# Nanobody design against ribosomal silencing factor RsfS

This site poses a problem of mixed chemistry: aromatic and aliphatic side chains from strands, helices and loops lie among charged ones. A binder has to cover the nonpolar surface without burying polar groups that are left with no partner. The target is the ribosomal silencing factor RsfS from the Terrabacteria group, and the binder is a nanobody (VHH). All structures and binding effects described here are computed, not measured.

Target sequence: MDARERAYALARAAIKRRATNVVILDVRKLTPICDYFVLCTGRSAVHVGAVADEMVEELLEQGVRPGHVEGRREGRWVLLDYLSVVAHVFTQEAREYYALERLWADAPREEVTDGGPQQLGE

Starting nanobody: EVQLVESGGGLVQAGDSLRLSCTASGRTLLVYDIAWFRQAPGKEREFVSVILWNGRNPDYADSVRGRFSISADSAKNTVYLQMNSLKPEDTAVYYCAVFNPFESSNRYNPRFYDHWGQGTQVTVSS

The predicted pose of the binder on its target:
């Protein structure tokens, strides 16, 4: 499963679990750390945890495990490190505080919706 | 695993400037903040300055406010501490350290920092 496939699988799992503002950032030209970031928002700490769990389960069905997980217990912000892809599941408050999209504003951005990833940021 | 390398320390005269650098390797700048602490002989490690990994919200100990300036270059995984108007009381080993926001909100207390560099000596003679 390549990096792009991982990013879309994570994004679709987030949508399946009803996360909002699901976004893929293409950072391949901006940092050597990874190829893509996947960002999404949960309504509460419990919902953030559920979204993160769905993302982990989806990739596990494909035989892919995260290398590192942070924040799952608290649920304010969960980081899933899949090496080539890093997923961030935030509460709205945490997403605004860390402003990840502002830091990476130069990255090509794709908003993922129920209609699929072709519906970029209209 | 995070590895931190400080550089830029040295021996200078009172009133001089120095610029310290802290370069991180590995996956440090995903979401972790970087701070500077210092330790003079016989004293506890004290907070100097901190900045969010995204280059925002710098803060300073009162003893250095107005003289020191912290900045981040996220693309280079590097944080800088510009130290101006140095005084003999600034003499210490300066450490950079990584703060894990998933474990604490207190970024001023060294006990909540997970990873430390080896330190760089700054000596200010009068």
């Amino acid at each position: 499963m390549d990096a792009r496939e991982r990013a879309y699988a994570l994004a679709r799992a987030a949508i399946k679990r009803r996360a909002t503002n699901v976004v893929i950032l293409d950072v391949r030209k901006l940092t050597p750390i990874c190829d893509y970031f996947v960002l999404c928002t949960g309504r509460s700490a419990v919902h953030v945890g559920a979204v993160a769990d769905e993302m982990v389960e989806e990739l596990l069905e494909q035989g892919v495990r995260p290398g590192h997980v942070e924040g799952r217990r608290e649920g304010r912000w969960v980081l899933l490190d899949y090496l080539s892809v890093v997923a961030h599941v935030f509460t709205q408050e945490a997403r605004e505080y860390y402003a990840l999209e502002r830091l990476w504003a130069d990255a090509p951005r794709e908003e993922v919706t129920d209609g699929g990833p072709q519906q970029l940021g209209e | 695993e995070v590895q931190l390398v400080e550089s830029g320390g040295g021996l200078v005269q009172a009133g001089d400037s120095l610029r310290l650098s802290c370069t991180a390797s590995g996956r440090t700048l995903l979401v972790y903040d970087i701070a500077w602490f210092r330790q003079a002989p016989g004293k506890e490690r004290e907070f100097v300055s901190v900045i969010l990994w995204n280059g925002r919200n710098p803060d300073y100990a009162d003893s250095v406010r107005g003289r020191f300036s912290i900045s981040a270059d996220s693309a280079k995984n590097t944080v800088y501490l510009q130290m101006n108007s140095l005084k003999p009381e600034d003499t210490a080993v300066y450490y950079c350290a990584v703060f894990n926001p998933f474990e604490s909100s207190n970024r001023y207390n060294p006990r909540f920092y997970d990873h430390w560099g080896q330190g760089t000596q700054v000596t200010v003679s009068s």

Numbering is sequential along each chain and follows no antibody scheme. In the starting model, CDR1 residue Arg27 forms a salt bridge with target Asp81, while binder Leu30 and Val31 rest against target Ile33 and Trp77, respectively. CDR2 lies along the target's mostly helical stretch from Tyr97 to Leu103, and CDR3 brings Pro101 and Phe102 to target Trp77. Each design is built on and compared with the current lead, initially this nanobody.

1. Val31Arg in CDR1 with Phe102Trp in CDR3 is predicted to weaken binding. In the current lead, Val31 touches target Trp77, and Phe102 lies across target Glu70, Gly71, Trp77 and Leu79. The variant has no reliably modelled placement, so its contacts are unknown. A long charged chain and a larger ring may fit poorly around the target's tryptophan.

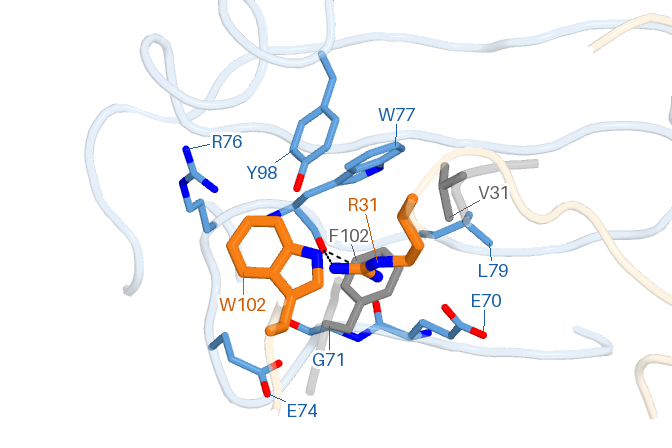
Val31Arg and Phe102Trp near target Glu70, Trp77 and Leu79, with old side chains in gray, new ones in orange and target residues in blue. Only one of the repeated predictions is pictured each time, with dashes for its possible hydrogen bonds; the text follows the consensus of the predictions, so the two can differ.

2. Tyr32Glu in CDR1 with Phe102Leu is expected to hurt. Binder Tyr32 only grazes target His68 and Glu70 in the current lead, and the variant's position is uncertain. Glutamate could be repelled by target Glu70, while leucine gives up the flat ring that meets target Trp77. Either change could be responsible.

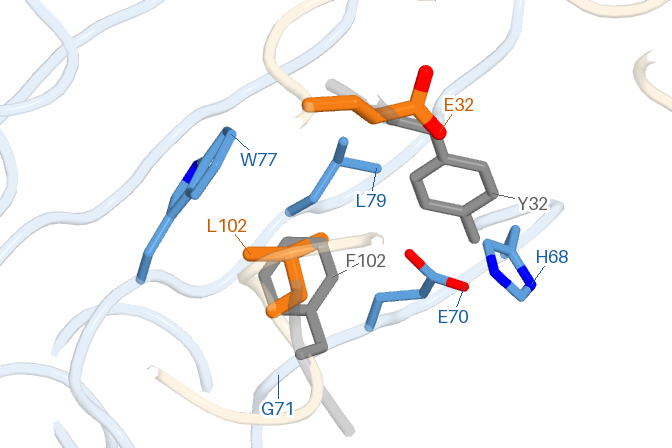
Tyr32Glu and Phe102Leu with target His68, Glu70, Trp77 and Leu79.

3. Arg56Lys in CDR2 with Pro101Ile in CDR3 is predicted to be harmful. Arg56 touches target Ala99 and sits near the like charge of target Arg102, while Pro101 leans on target Trp77. No dependable complex emerges for the variant. Lysine keeps the positive charge, so it probably relieves little repulsion, and losing proline may loosen CDR3.

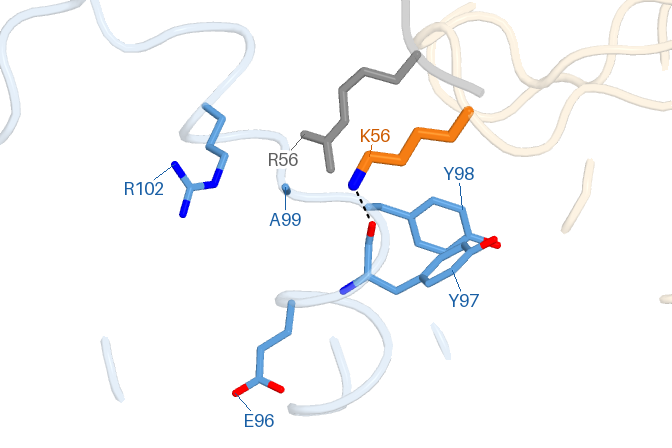
Arg56Lys beside target Tyr98, Ala99 and Arg102.

4. Leu30Ile in CDR1 with Phe102Ala is expected to reduce affinity. The first mutation reshapes the side chain resting on target Ile33, and the second removes the whole ring from the patch around target Trp77 and Leu79. The lost surface is a plausible cause, although the variant cannot be placed well enough to confirm it.

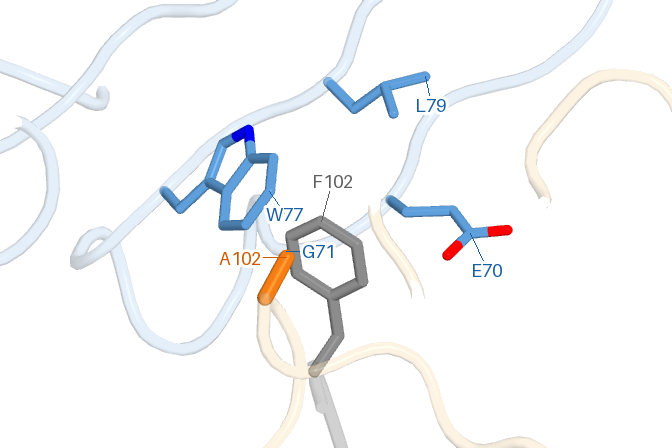
Phe102Ala with target Glu70, Gly71, Trp77 and Leu79.

5. Combining Val31Lys with Phe102Pro is predicted to weaken binding. Both original residues contact target Trp77, and the model settles on no clear arrangement for their replacements. Lysine adds charge at a nonpolar contact, while proline removes an aromatic ring and restricts the backbone, so either could disturb the fit.

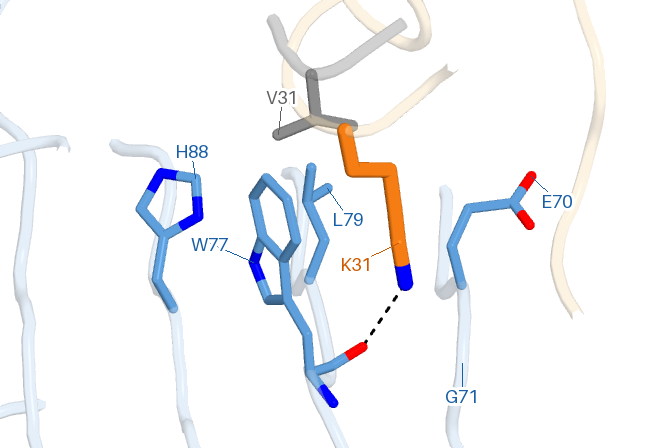
Val31Lys near target Glu70, Trp77, Leu79 and His88.

6. Asp33Glu in CDR1 with Asn109Asp in CDR3 is predicted to strengthen binding greatly. Binder Asp33 has no stable contact, whereas Glu33, longer by a methylene group, hydrogen bonds to target Tyr98. The nanobody also shifts: its Leu29 settles on target Ile33 and Val86 and its Tyr32 on target Trp77, while Leu30 and Val31 leave their starting partners. Binder position 109 has no lasting contact before or after. The extra reach of glutamate is therefore the likelier explanation, but no design tests the mutations separately. Both are carried forward in the new lead.

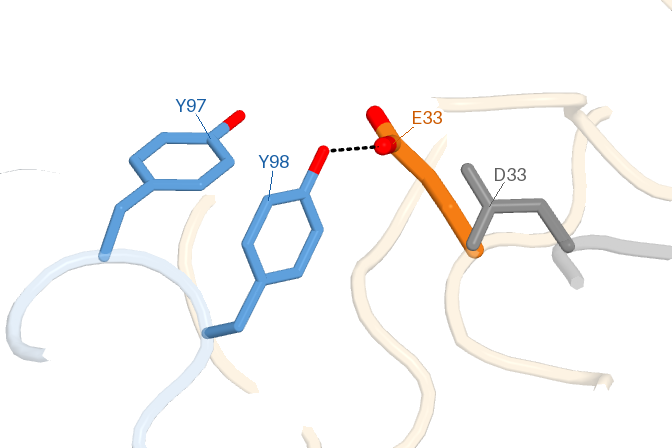
Asp33Glu beside target Tyr97 and Tyr98.

7. Leu29Met in CDR1 with Phe99His in CDR3 is expected to hurt. Methionine keeps leucine's contacts with target Ile33 and Val86. Histidine loses the light touch of Phe99 on target Tyr98, and the hydrogen bond from binder Glu33 to that tyrosine also disappears. Phe99 may help organize this corner of the interface, though a cost from the more flexible methionine cannot be excluded.

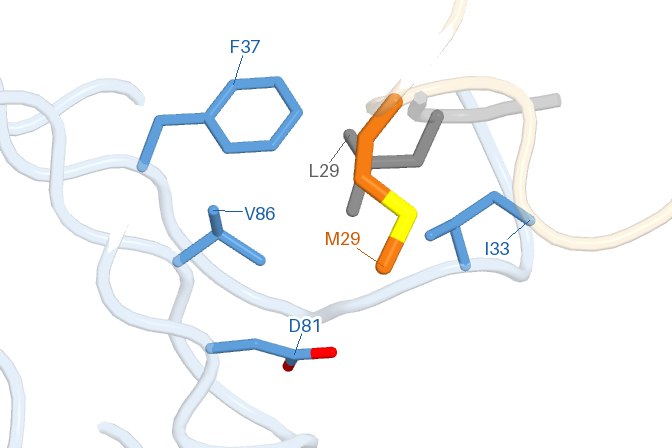
Leu29Met among target Ile33, Phe37, Asp81 and Val86.

8. Tyr32Lys with Glu33Gly is predicted to be very harmful. In the current lead, Tyr32 nestles against target Trp77, Tyr98 and Leu100, and Glu33 bonds to target Tyr98. The variant yields no trustworthy binding geometry. It probably suffers from putting a charge in place of a well-packed ring while also deleting the neighboring hydrogen bond acceptor.

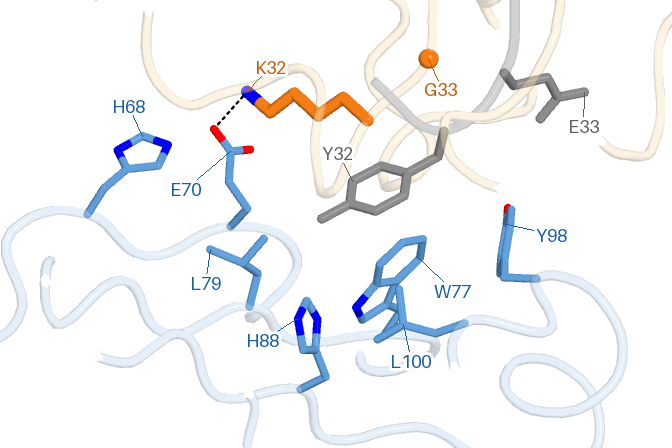
Tyr32Lys and Glu33Gly with target Trp77, Tyr98 and Leu100.

9. Leu29Thr with the CDR3 mutation Ser104Ile is predicted to be harmless, leaving binding about the same. Thr29 keeps target Ile33 but trades target Val86 for Phe37 and Trp104. Binder Ile104 reaches target Glu74, where serine has no regular partner, and binder Tyr32 adds contacts with target Leu79 and His88. The added contacts bring no net predicted gain, for reasons the structure does not reveal. Design 6 remains the current lead.

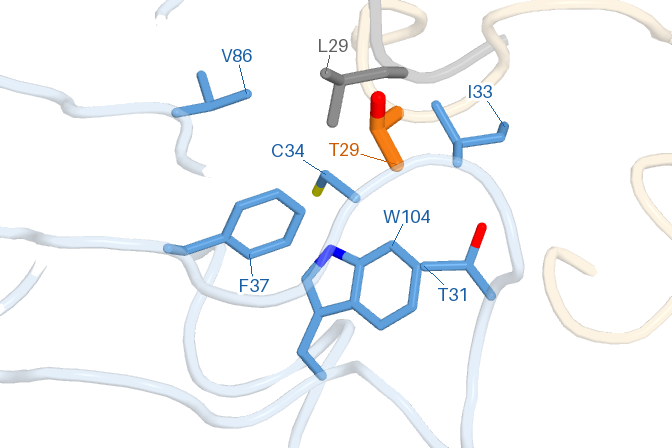
Leu29Thr among target Ile33, Phe37, Val86 and Trp104.

10. Phe102Arg with Ser104Glu is expected to reduce affinity sharply. The new arginine touches target Glu74 and abandons the patch of target Glu70, Gly71, Trp77 and Leu79 that phenylalanine covers. Binder position 104 makes no persistent contact as either serine or glutamate. The acidic target residues nearby might seem to invite arginine, but covering this patch appears to matter more.

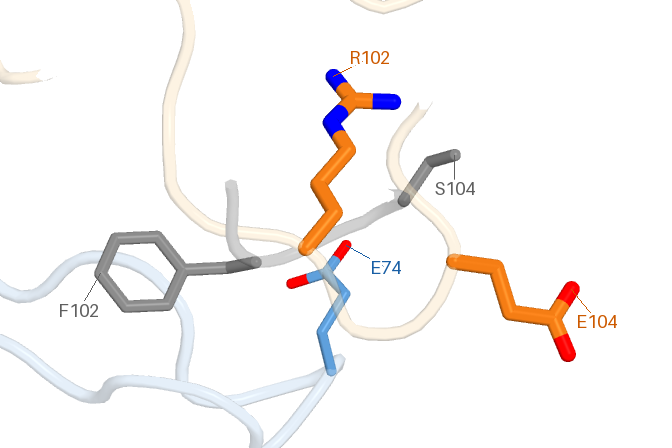
Phe102Arg and Ser104Glu near target Glu74, with the old binder laid onto the new pose.

11. Leu52Val in CDR2 with Phe99Val is predicted to weaken binding substantially. Leu52 spans target Tyr97 and Tyr98, but the shorter valine reaches only Tyr97, and binder position 99 no longer brushes Tyr98. Binder Glu33 switches its hydrogen bond from target Tyr98 to Tyr97, which binder Asn57 now also touches. Contacts with Tyr97 seem a poor substitute for those with Tyr98.

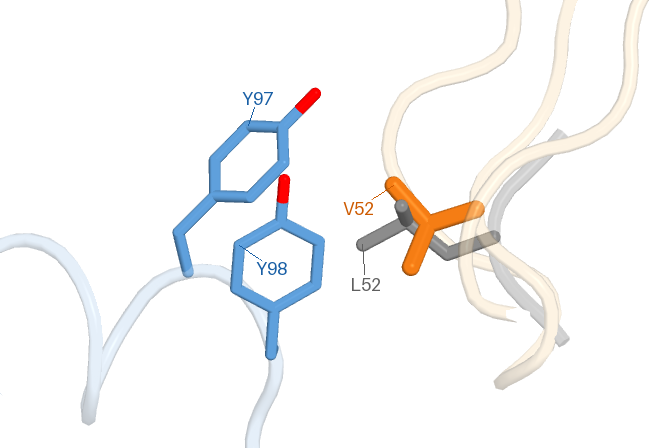
Leu52Val beside target Tyr97 and Tyr98.

12. Ile34Met in CDR1 with Leu52Gly is expected to hurt badly. Binder Ile34 has no consistent target contact, whereas Leu52 lies on target Tyr97 and Tyr98. The variant's binding mode is unresolved. Glycine removes the side chain that covers these rings and frees the backbone, making it the more likely culprit.

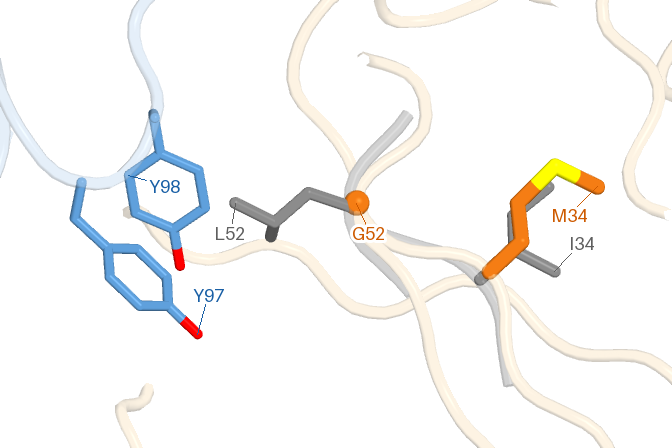
Leu52Gly and Ile34Met with target Tyr97 and Tyr98, the variant laid onto the earlier design's pose.

13. Tyr32Leu with Pro101Phe is predicted to be very harmful. In the current lead, both original residues press against target Trp77 and Tyr98, and the Pro101 backbone hydrogen bonds to target Arg76. The variant cannot be positioned with any certainty. Both replacements are hydrophobic, which suggests that this region needs particular shapes, and perhaps proline's rigidity, as well as nonpolar surface.

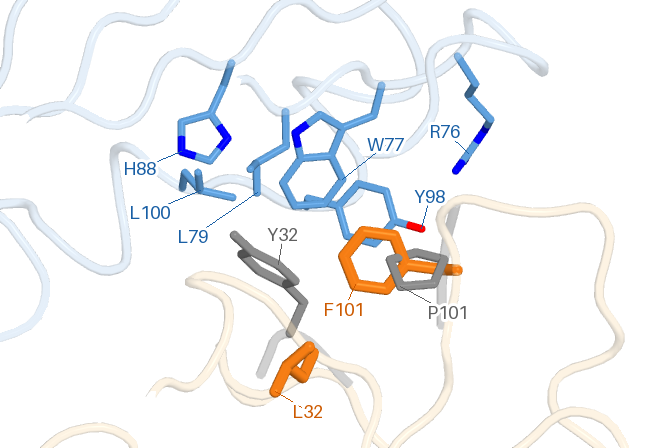
Tyr32Leu and Pro101Phe near target Arg76, Trp77, Tyr98 and Leu100.

14. Tyr32Phe with Ile34Met is expected to enhance affinity. Phe32 retains the contacts with target Trp77, Tyr98 and Leu100 and adds target Leu79 and His88. Without its hydroxyl, the ring may sit more comfortably in these largely nonpolar surroundings. Binder Met34, like isoleucine, has no stable target contact, although it could contribute indirectly. This design becomes the current lead, with both mutations kept.

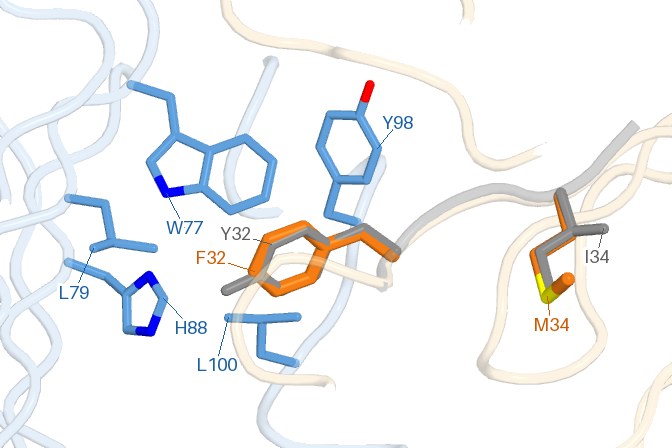
Tyr32Phe and Ile34Met with target Trp77, Leu79, His88, Tyr98 and Leu100.

15. Phe32Tyr with Phe102Leu is predicted to weaken binding greatly. Leu102 touches the same target residues as phenylalanine, but the restored Tyr32 leaves its pocket and merely skims target Glu70. CDR1 slips toward its starting arrangement: Leu29 loses target Ile33, Asp81 and Val86, Leu30 meets target Ile33 and Trp104, and Val31 returns to target Trp77. Since Tyr32 packs well in design 6, the hydroxyl alone is unlikely to explain this, and the ring of binder Phe102 may help hold CDR1 in place.

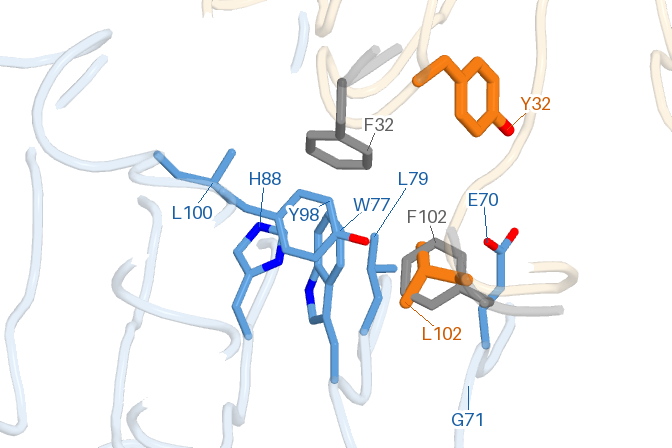
Phe32Tyr and Phe102Leu near target Glu70, Trp77, Leu79 and Tyr98.

The best design overall is design 14, which carries Tyr32Phe, Asp33Glu, Ile34Met and Asn109Asp. Its interface is modelled with confidence, and it is predicted to bind far better than the starting nanobody.

Final sequence: EVQLVESGGGLVQAGDSLRLSCTASGRTLLVFEMAWFRQAPGKEREFVSVILWNGRNPDYADSVRGRFSISADSAKNTVYLQMNSLKPEDTAVYYCAVFNPFESSNRYDPRFYDHWGQGTQVTVSS

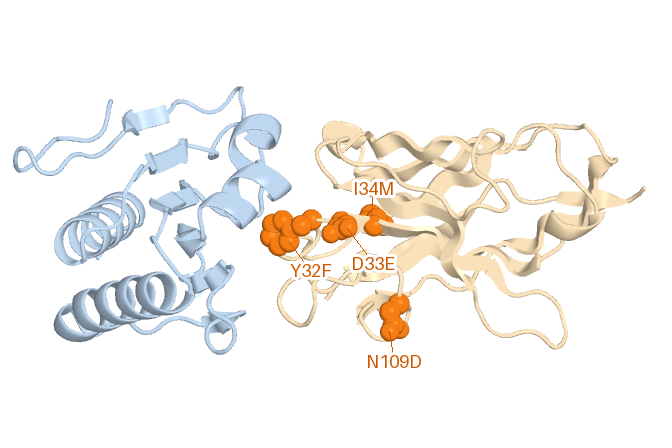
The whole final complex, with the target in pale blue, the binder in pale orange and side chains that differ from the start as orange spheres.

The predictions favor a binder that surrounds target Trp77 and Tyr98 with well-fitted rings. Phenylalanine at binder position 32 contacts both, along with target Leu79, His88 and Leu100. Binder Pro101 also touches both and offers its backbone to target Arg76. Binder Phe102 covers the adjoining patch of target Glu70, Gly71, Trp77 and Leu79, and every design that replaces it fares worse, though always alongside a second mutation.

On the helical side, the models favor glutamate at binder position 33, long enough to hydrogen bond to target Tyr98, and leucine at position 52, large enough to span target Tyr97 and Tyr98. Binder Phe99 may support this arrangement. Position 29 appears more tolerant, with leucine or threonine against target Ile33. Binder Arg27 pairs with target Asp81, and binder Trp53 and Asn54 meet target Leu103, but these positions are untested.

The predictions argue against putting charged side chains at the binder positions around target Trp77, shortening binder Leu52, replacing binder Pro101, or giving up the hydrogen bond to target Tyr98. Extra contacts at the rim, such as that of binder Ile104, do not necessarily raise predicted affinity.